A phenylalanine near the end of a helix marks this site on RNA 3'-terminal phosphate cyclase, and the starting nanobody packs against its ring. The structures here are models, so every effect on binding is a prediction, not a measurement.

Target: MAAAVEMDGSIMEGGGQILRVTAALSCINGASIRIHKIRAGRSTPGLRPQHLSGLELVRDICCGNLEGGTVGSTEVTLIPGKIKAGKHTADPQTAGSVGLLLQVSLPCALYADGPSELCLKGGTNADMAPQIDYTIKVFKPIVEKFGVHFDCDLRMRLVSLPVLESCW

Starting nanobody: QVQLQESGGGLVQAGGSLRLSCAASGSTSRPLMWGWYRQAPGKQRELLASITIKGYAMYADSVKDRFTISRDNAKNTVYLQINSLKPEDTAVYYCNSFWVTILLQFYDYWGQGTQVTVSS

The predicted pose of the binder on its target:
């Protein structure tokens, strides 16, 4: 059993991106990772609901274990298991972004051994994340080129790929 | 920056076969999916087949009995075996791939295309 890779959660401006990058890499590489100092430089440190929803989605896709995964936690450990095909759902219960959920989950789901369905709930109103807007603009046309019908509105329901299906 | 290079096209008799290849170069990121498309003169570009990094393949109904997509992840190469060729298969065949960087940035790349001509 490999030791967890340690990650300082305050790098990359200490926001949500380091959490998403780290979780996705943990999943696709099969390497346990421990993130500490989560959002330490922010006025409200620790995990926010939208961050936790992304981490939980990755955990579910890889059949892993998420230690310390609660809102407000400044430390979390993700222990990935085997990535499985099937239906995975994320709903941050807030104005979280479907684009951010898709960013973290899509690479993980495409590493599964069969088709997956991602049911991602949340808004598209995260205007303060220009990189996310670019990802959506690039991602949507690509998904449609691979024969997936993508139907999206502000209340965001479905993202489907040839090997992935999404639902509301 | 990824560059895709197709090869294996050419002139073939009806009933024949070709194996198209598409190799990627210049990458430090990972391909998530590959796709093969074709475009005949005066027609819209159509998706023929796609395959994920883990080898899960899907096909358009029009070709699923005759075409096989495969990949070699170590060589960053995707293949399209095209059998029982008909004059209607004459088109430029394009390779496409969808990539992710370590920072979760997504990029879509296309090759220049390779001509397949099927004589009757």

Numbering runs sequentially along each chain, with no antibody scheme. Each round alters the template, the best design so far.

## Round 1

Nanobody Phe98, in CDR3, packs against target Leu106, Ile142 and Phe146, and its neighbor Ile102 against target Leu25. What does Phe98→Tyr/Ile102→Val do?

Result: The variant ranks far worse, with no reliable binding pose. A hydroxyl may be unwelcome in this hydrophobic patch, though the shorter valine could also be responsible.

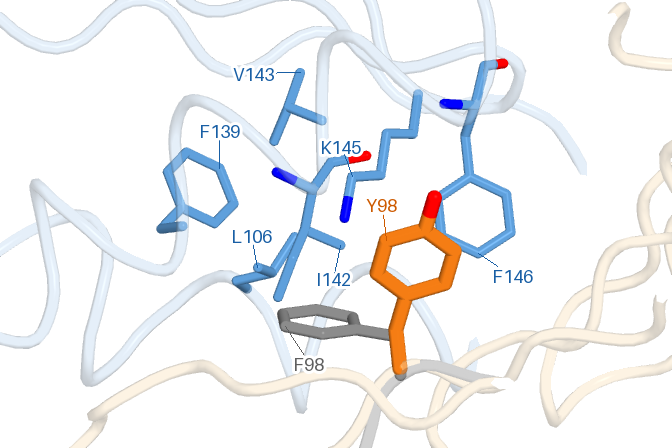
Phe98→Tyr overlaid on the template's pose near target Leu106, Ile142 and Phe146, with the old side chain gray, the new one orange and target residues blue. Dashes in these pictures mark polar contacts in a single prediction; the text follows the consensus of the predictions, so the two can differ.

## Round 2

In CDR3, Phe106 rests on target Gln103, Leu106 and Pro107, while Leu103 only grazes the surface near target Met12. How does Phe98→Lys/Leu103→Val/Phe106→Tyr compare?

Result: By the model it is far less likely to bind, and no convincing complex forms. Burying lysine's charge is a plausible cause, although it is not tested alone.

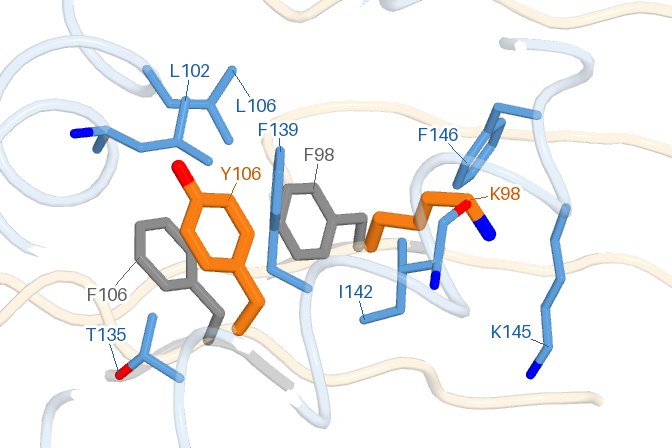
Phe106→Tyr and Phe98→Lys overlaid on the template's pose, by target Leu106, Phe139 and Phe146.

## Round 3

CDR2's Tyr56 lies against target Gly114, Pro115 and Val163. What follows from Tyr56→Met/Leu103→Phe/Phe106→Asp?

Result: It ranks far worse and cannot be placed with confidence. Aspartate at 106 puts a charge where a ring met largely nonpolar surface, which may contribute.

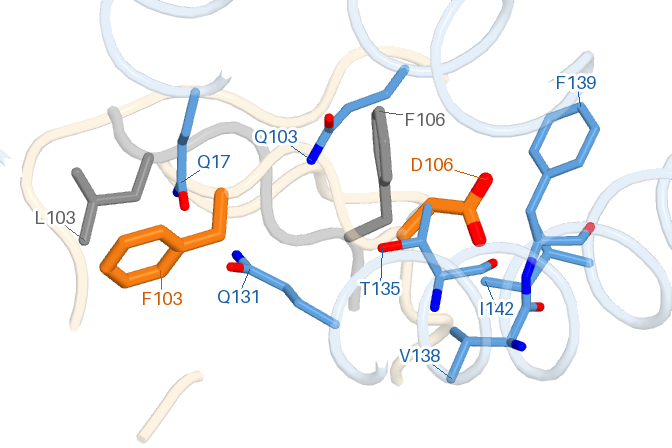
Phe106→Asp and Leu103→Phe overlaid on the template's pose, near target Gln17, Gln103 and Phe139.

## Round 4

Asn96, in CDR3, brushes target Phe146. What happens when it changes along with both CDR3 phenylalanines, in Asn96→Gly/Phe98→Val/Phe106→Asp?

Result: The set is predicted to destabilize the complex greatly, leaving the pose uncertain. Losing both rings probably strips away much hydrophobic packing, and glycine may loosen the loop.

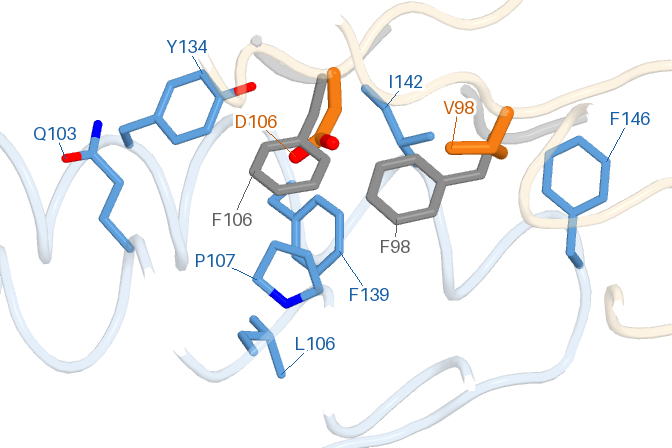
Phe106→Asp and Phe98→Val among target Leu106, Pro107, Ile142 and Phe146.

## Round 5

Leu32, in CDR1, packs on target Pro107 and Leu110. What is the effect of Leu32→Val alone?

Result: The design ranks far worse, without a dependable pose. With the rest of the nanobody unchanged, valine may be too short to fill leucine's space.

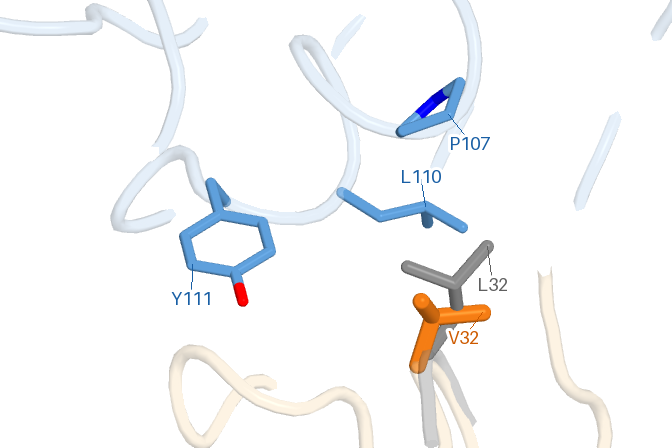
Leu32→Val overlaid on the template's pose, beside target Pro107, Leu110 and Tyr111.

## Round 6

The original Leu32 and Phe98 remain, meeting target Leu110 and Phe146 respectively. How does Leu32→Val/Phe98→Leu fare?

Result: The pair ranks better and becomes the template. The pose shifts, with Val32 still on target Leu110 and Leu98 on target Ile142 and Phe146. Nanobody Met33 reaches target Val148, Leu47 reaches Trp168, and the Pro31 backbone hydrogen-bonds to Tyr111. CDR3 loses some contact with target Arg20 and Gln103.

Leu98 therefore rescues Val32, perhaps because a smaller hydrophobic side chain lets the nanobody settle differently. Whether Leu98 helps without Val32 is untested.

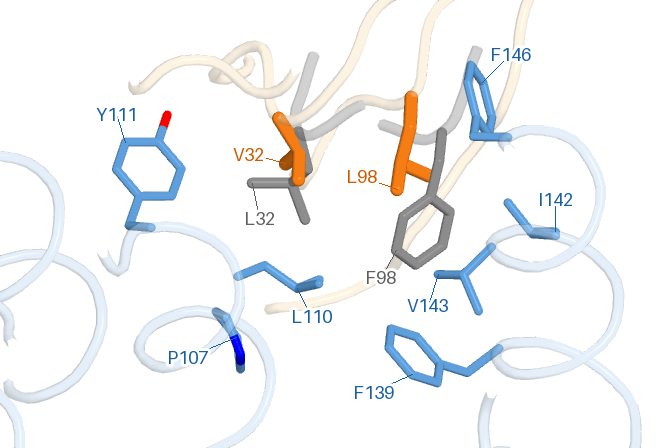
Phe98→Leu and Leu32→Val with target Leu110, Tyr111, Ile142 and Phe146.

## Round 7

In CDR1, Arg30 now packs on target Ile28 and hydrogen-bonds to Asn29, while Trp34 skims target Phe146. CDR2's Met58 lies on target Leu164 and Trp168. What about Arg30→Ser/Trp34→Phe/Met58→Asn?

Result: This variant is far less likely to bind, by the model. Ser30 hardly reaches the target, Phe34 stays marginal and Asn58 has no lasting contact. Nanobody Val32 gains target Tyr111, but shortening the side chains at 30 and 58 probably costs more.

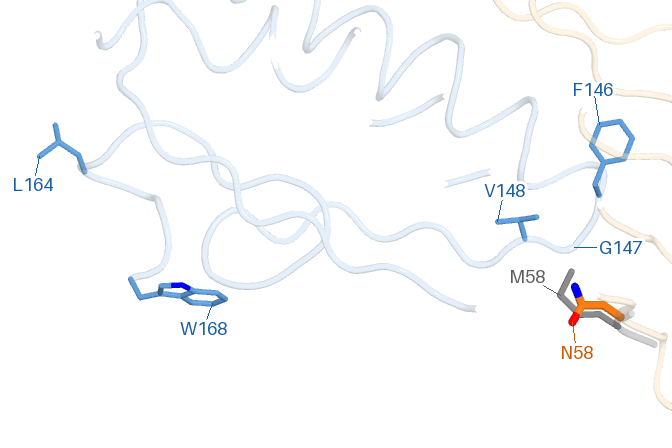
Met58→Asn near target Val148, Leu164 and Trp168.

## Round 8

Pro31 hydrogen-bonds through its backbone to target Tyr111, and Trp34 has only its light contact with target Phe146. Where does Pro31→Asp/Trp34→Tyr rank?

Result: It ranks far worse, and no trustworthy pose emerges. Proline's rigidity and tryptophan's bulk may help shape CDR1, but the contacts do not settle the cause.

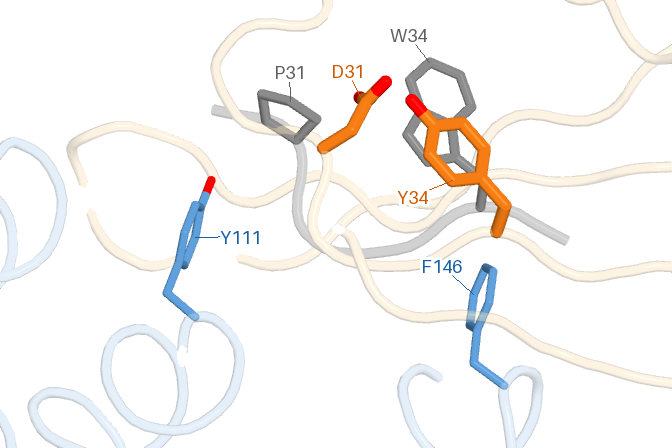
Pro31→Asp and Trp34→Tyr beside target Tyr111 and Phe146.

## Round 9

In CDR3, Leu103 grazes target Met12, Gln17, Val21 and Gln103, and Tyr107 grazes target Ile142. What comes of Leu103→Phe/Tyr107→His?

Result: The pair is predicted to destabilize the complex. Phe103 packs on target Met12 and Val32 on Tyr111, but His107 makes no persistent contact and nanobody Leu104 leaves target Gln103. The new packing may come at the expense of the loop's fit.

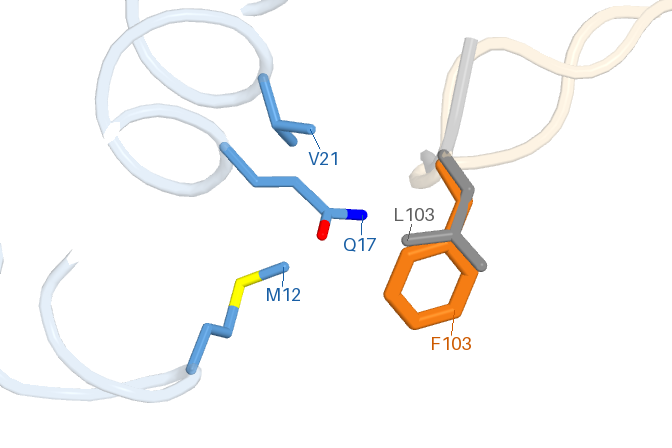
Leu103→Phe facing target Met12, Gln17 and Val21.

## Round 10

Ile53, in CDR2, packs against target Tyr111. How does the design respond to Ile53→Tyr?

Result: It is more likely to bind, by the model, and is carried forward. Tyr53 keeps the same partner, probably offering it a broader, aromatic face. Nanobody Val32 also packs on target Tyr111, and Arg30 trades its hydrogen bond to target Asn29 for bonds to Ile28 and Tyr111. The Pro31 hydrogen bond and Leu98's contact with target Ile142 disappear.

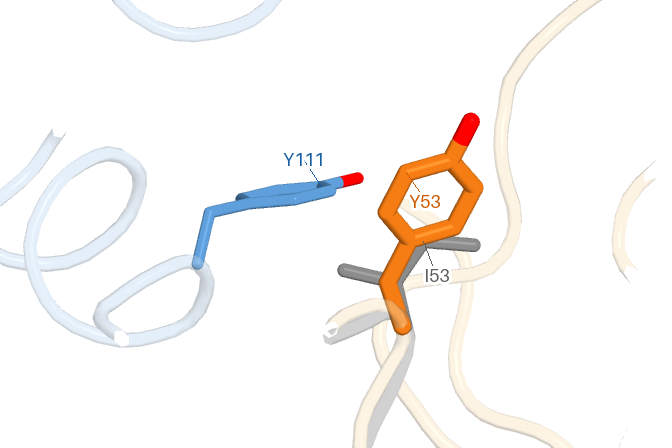
Ile53→Tyr against target Tyr111.

## Round 11

CDR3's Asp108 forms a salt bridge with target Lys145 and also packs against Ile142 and Phe146. What does Asp108→Met do?

Result: This substitution is predicted to destabilize the complex severely, and the pose becomes unreliable. Methionine could pack here but cannot pair with lysine's charge, so the salt bridge is the likely loss.

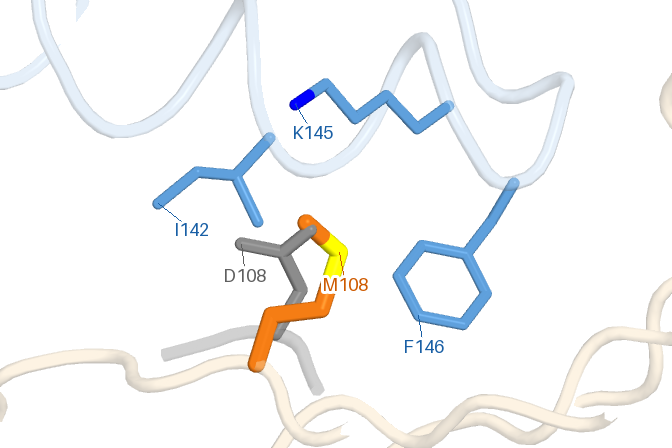
Asp108→Met next to target Ile142, Lys145 and Phe146.

## Round 12

Leu98 packs on target Phe146. Further along CDR3, Val100 brushes target Tyr111, and Leu103 brushes target Met12 and Val21. How does Leu98→Gln/Val100→Ile/Leu103→Asn compare?

Result: The variant ranks far worse and finds no clear pose. A polar amide at 98 may suit Phe146 poorly, though the other substitutions could share the blame.

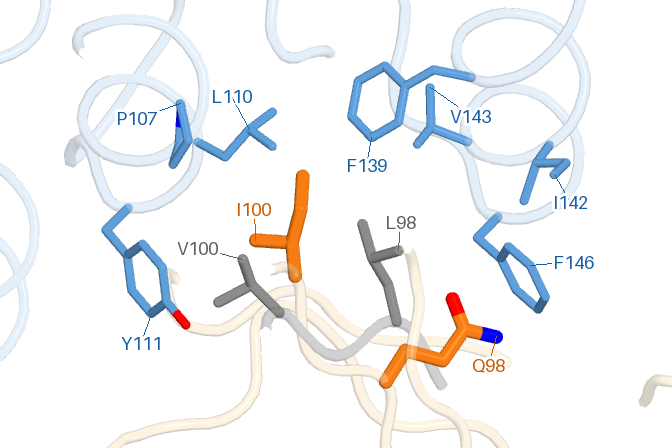
Leu98→Gln and Val100→Ile near target Tyr111, Ile142 and Phe146.

## Round 13

CDR2's Tyr59 lightly touches target Trp168. In CDR3, Trp99 has no regular partner and Val100 sits at the edge of target Tyr111. What follows from Tyr59→Phe/Trp99→His/Val100→His?

Result: The set is predicted to stabilize the complex and becomes the template. His100 both packs on and hydrogen-bonds to target Tyr111, a natural pairing of polar rings. Phe59 forms backbone-to-backbone hydrogen bonds with target Ser166 and Trp168, while His99 remains unengaged. These gains seem to outweigh losing Arg30's hydrogen bonds and Ile102's contact with target Leu25, but no single substitution can be credited.

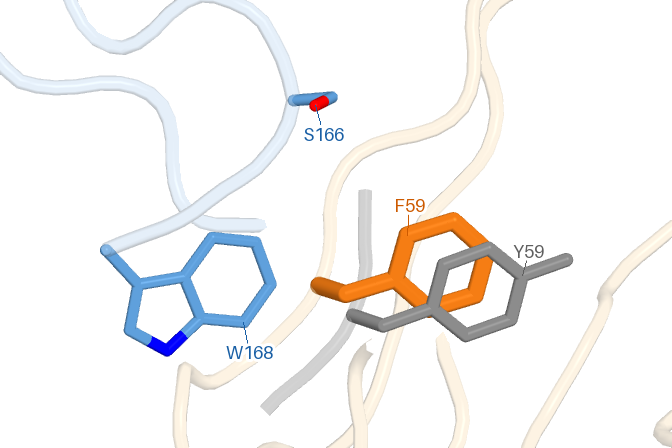
Tyr59→Phe alongside target Ser166 and Trp168.

## Round 14

Nanobody Tyr53 packs on target Tyr111, and Met58 on target Trp168. What happens with Tyr53→Asn/Met58→Tyr?

Result: Binding is far less likely, by the model. Asn53 scarcely meets Tyr111, and Tyr58 only brushes target Glu165. Nanobody Leu47 also loses target Trp168, and Tyr56 loses Gly114 and Pro115. Asparagine may be too small, and tyrosine may fit less well than flexible methionine.

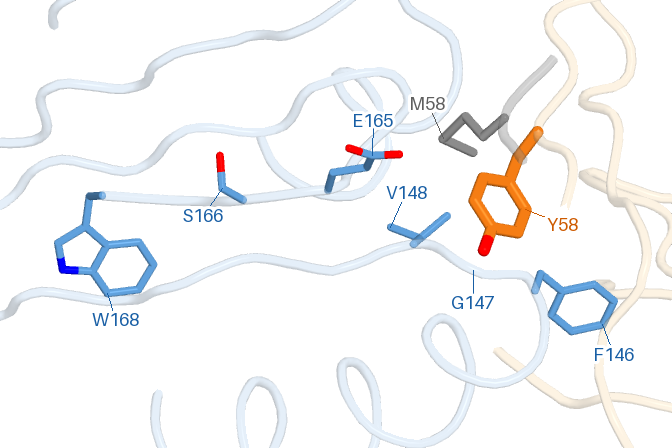
Met58→Tyr near target Glu165, Ser166 and Trp168.

## Round 15

Nanobody Tyr56 covers the target loop at Asp113, Gly114 and Pro115. How does Tyr56→Arg fare?

Result: It ranks far worse. Arg56 only skims target Ala112, Asp113 and Gly114, with no salt bridge, and nanobody Phe59 loses its backbone bond to target Trp168. A flat ring apparently suits this glycine-proline surface better than a flexible, charged chain.

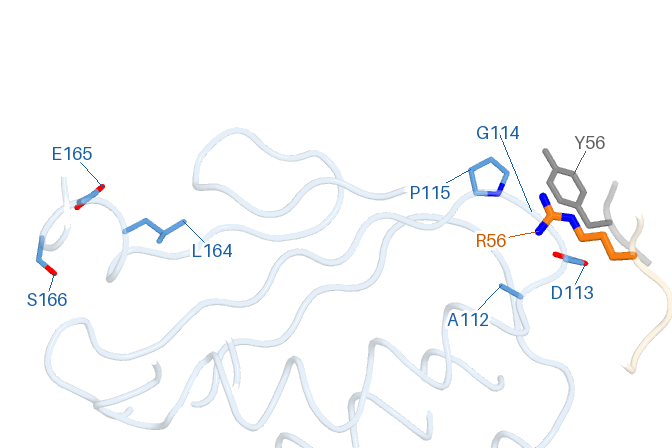
Tyr56→Arg by target Asp113, Gly114 and Pro115.

## What the target wants

The best design comes from round 13 and carries Leu32→Val/Ile53→Tyr/Tyr59→Phe/Phe98→Leu/Trp99→His/Val100→His. It ranks far better than the start, and its interface is modeled with confidence.

Final nanobody: QVQLQESGGGLVQAGGSLRLSCAASGSTSRPVMWGWYRQAPGKQRELLASITYKGYAMFADSVKDRFTISRDNAKNTVYLQINSLKPEDTAVYYCNSLHHTILLQFYDYWGQGTQVTVSS

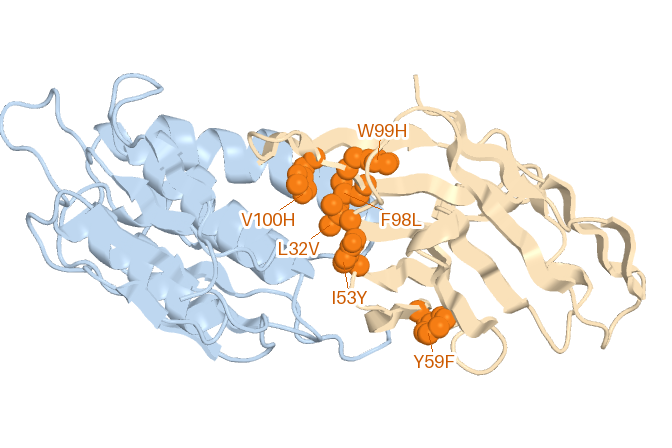
The final complex, with the target pale blue, the nanobody pale orange and side chains that differ from the start as orange spheres.

The predictions favor largely hydrophobic packing around target Phe146, supplied by nanobody Met33, Leu47 and Leu98, with Leu98 accompanied by Val32. At target Tyr111 they favor rings: tyrosine at nanobody position 53 and, less certainly, histidine at 100. Nanobody Phe106 covers target Pro107, Leu110, Phe139 and Ile142.

Toward the edges, the models favor an acid at nanobody position 108 for target Lys145, an aromatic ring at 56 for Gly114 and Pro115, and methionine at 58 for Trp168, with backbone hydrogen bonds nearby.

The clearest things to avoid are methionine at 108, arginine at 56, and valine at 32 while Phe98 remains. Polar or charged replacements at 98 and 106, and asparagine or tyrosine at 58, also appear disfavored, though each was tried only alongside other substitutions.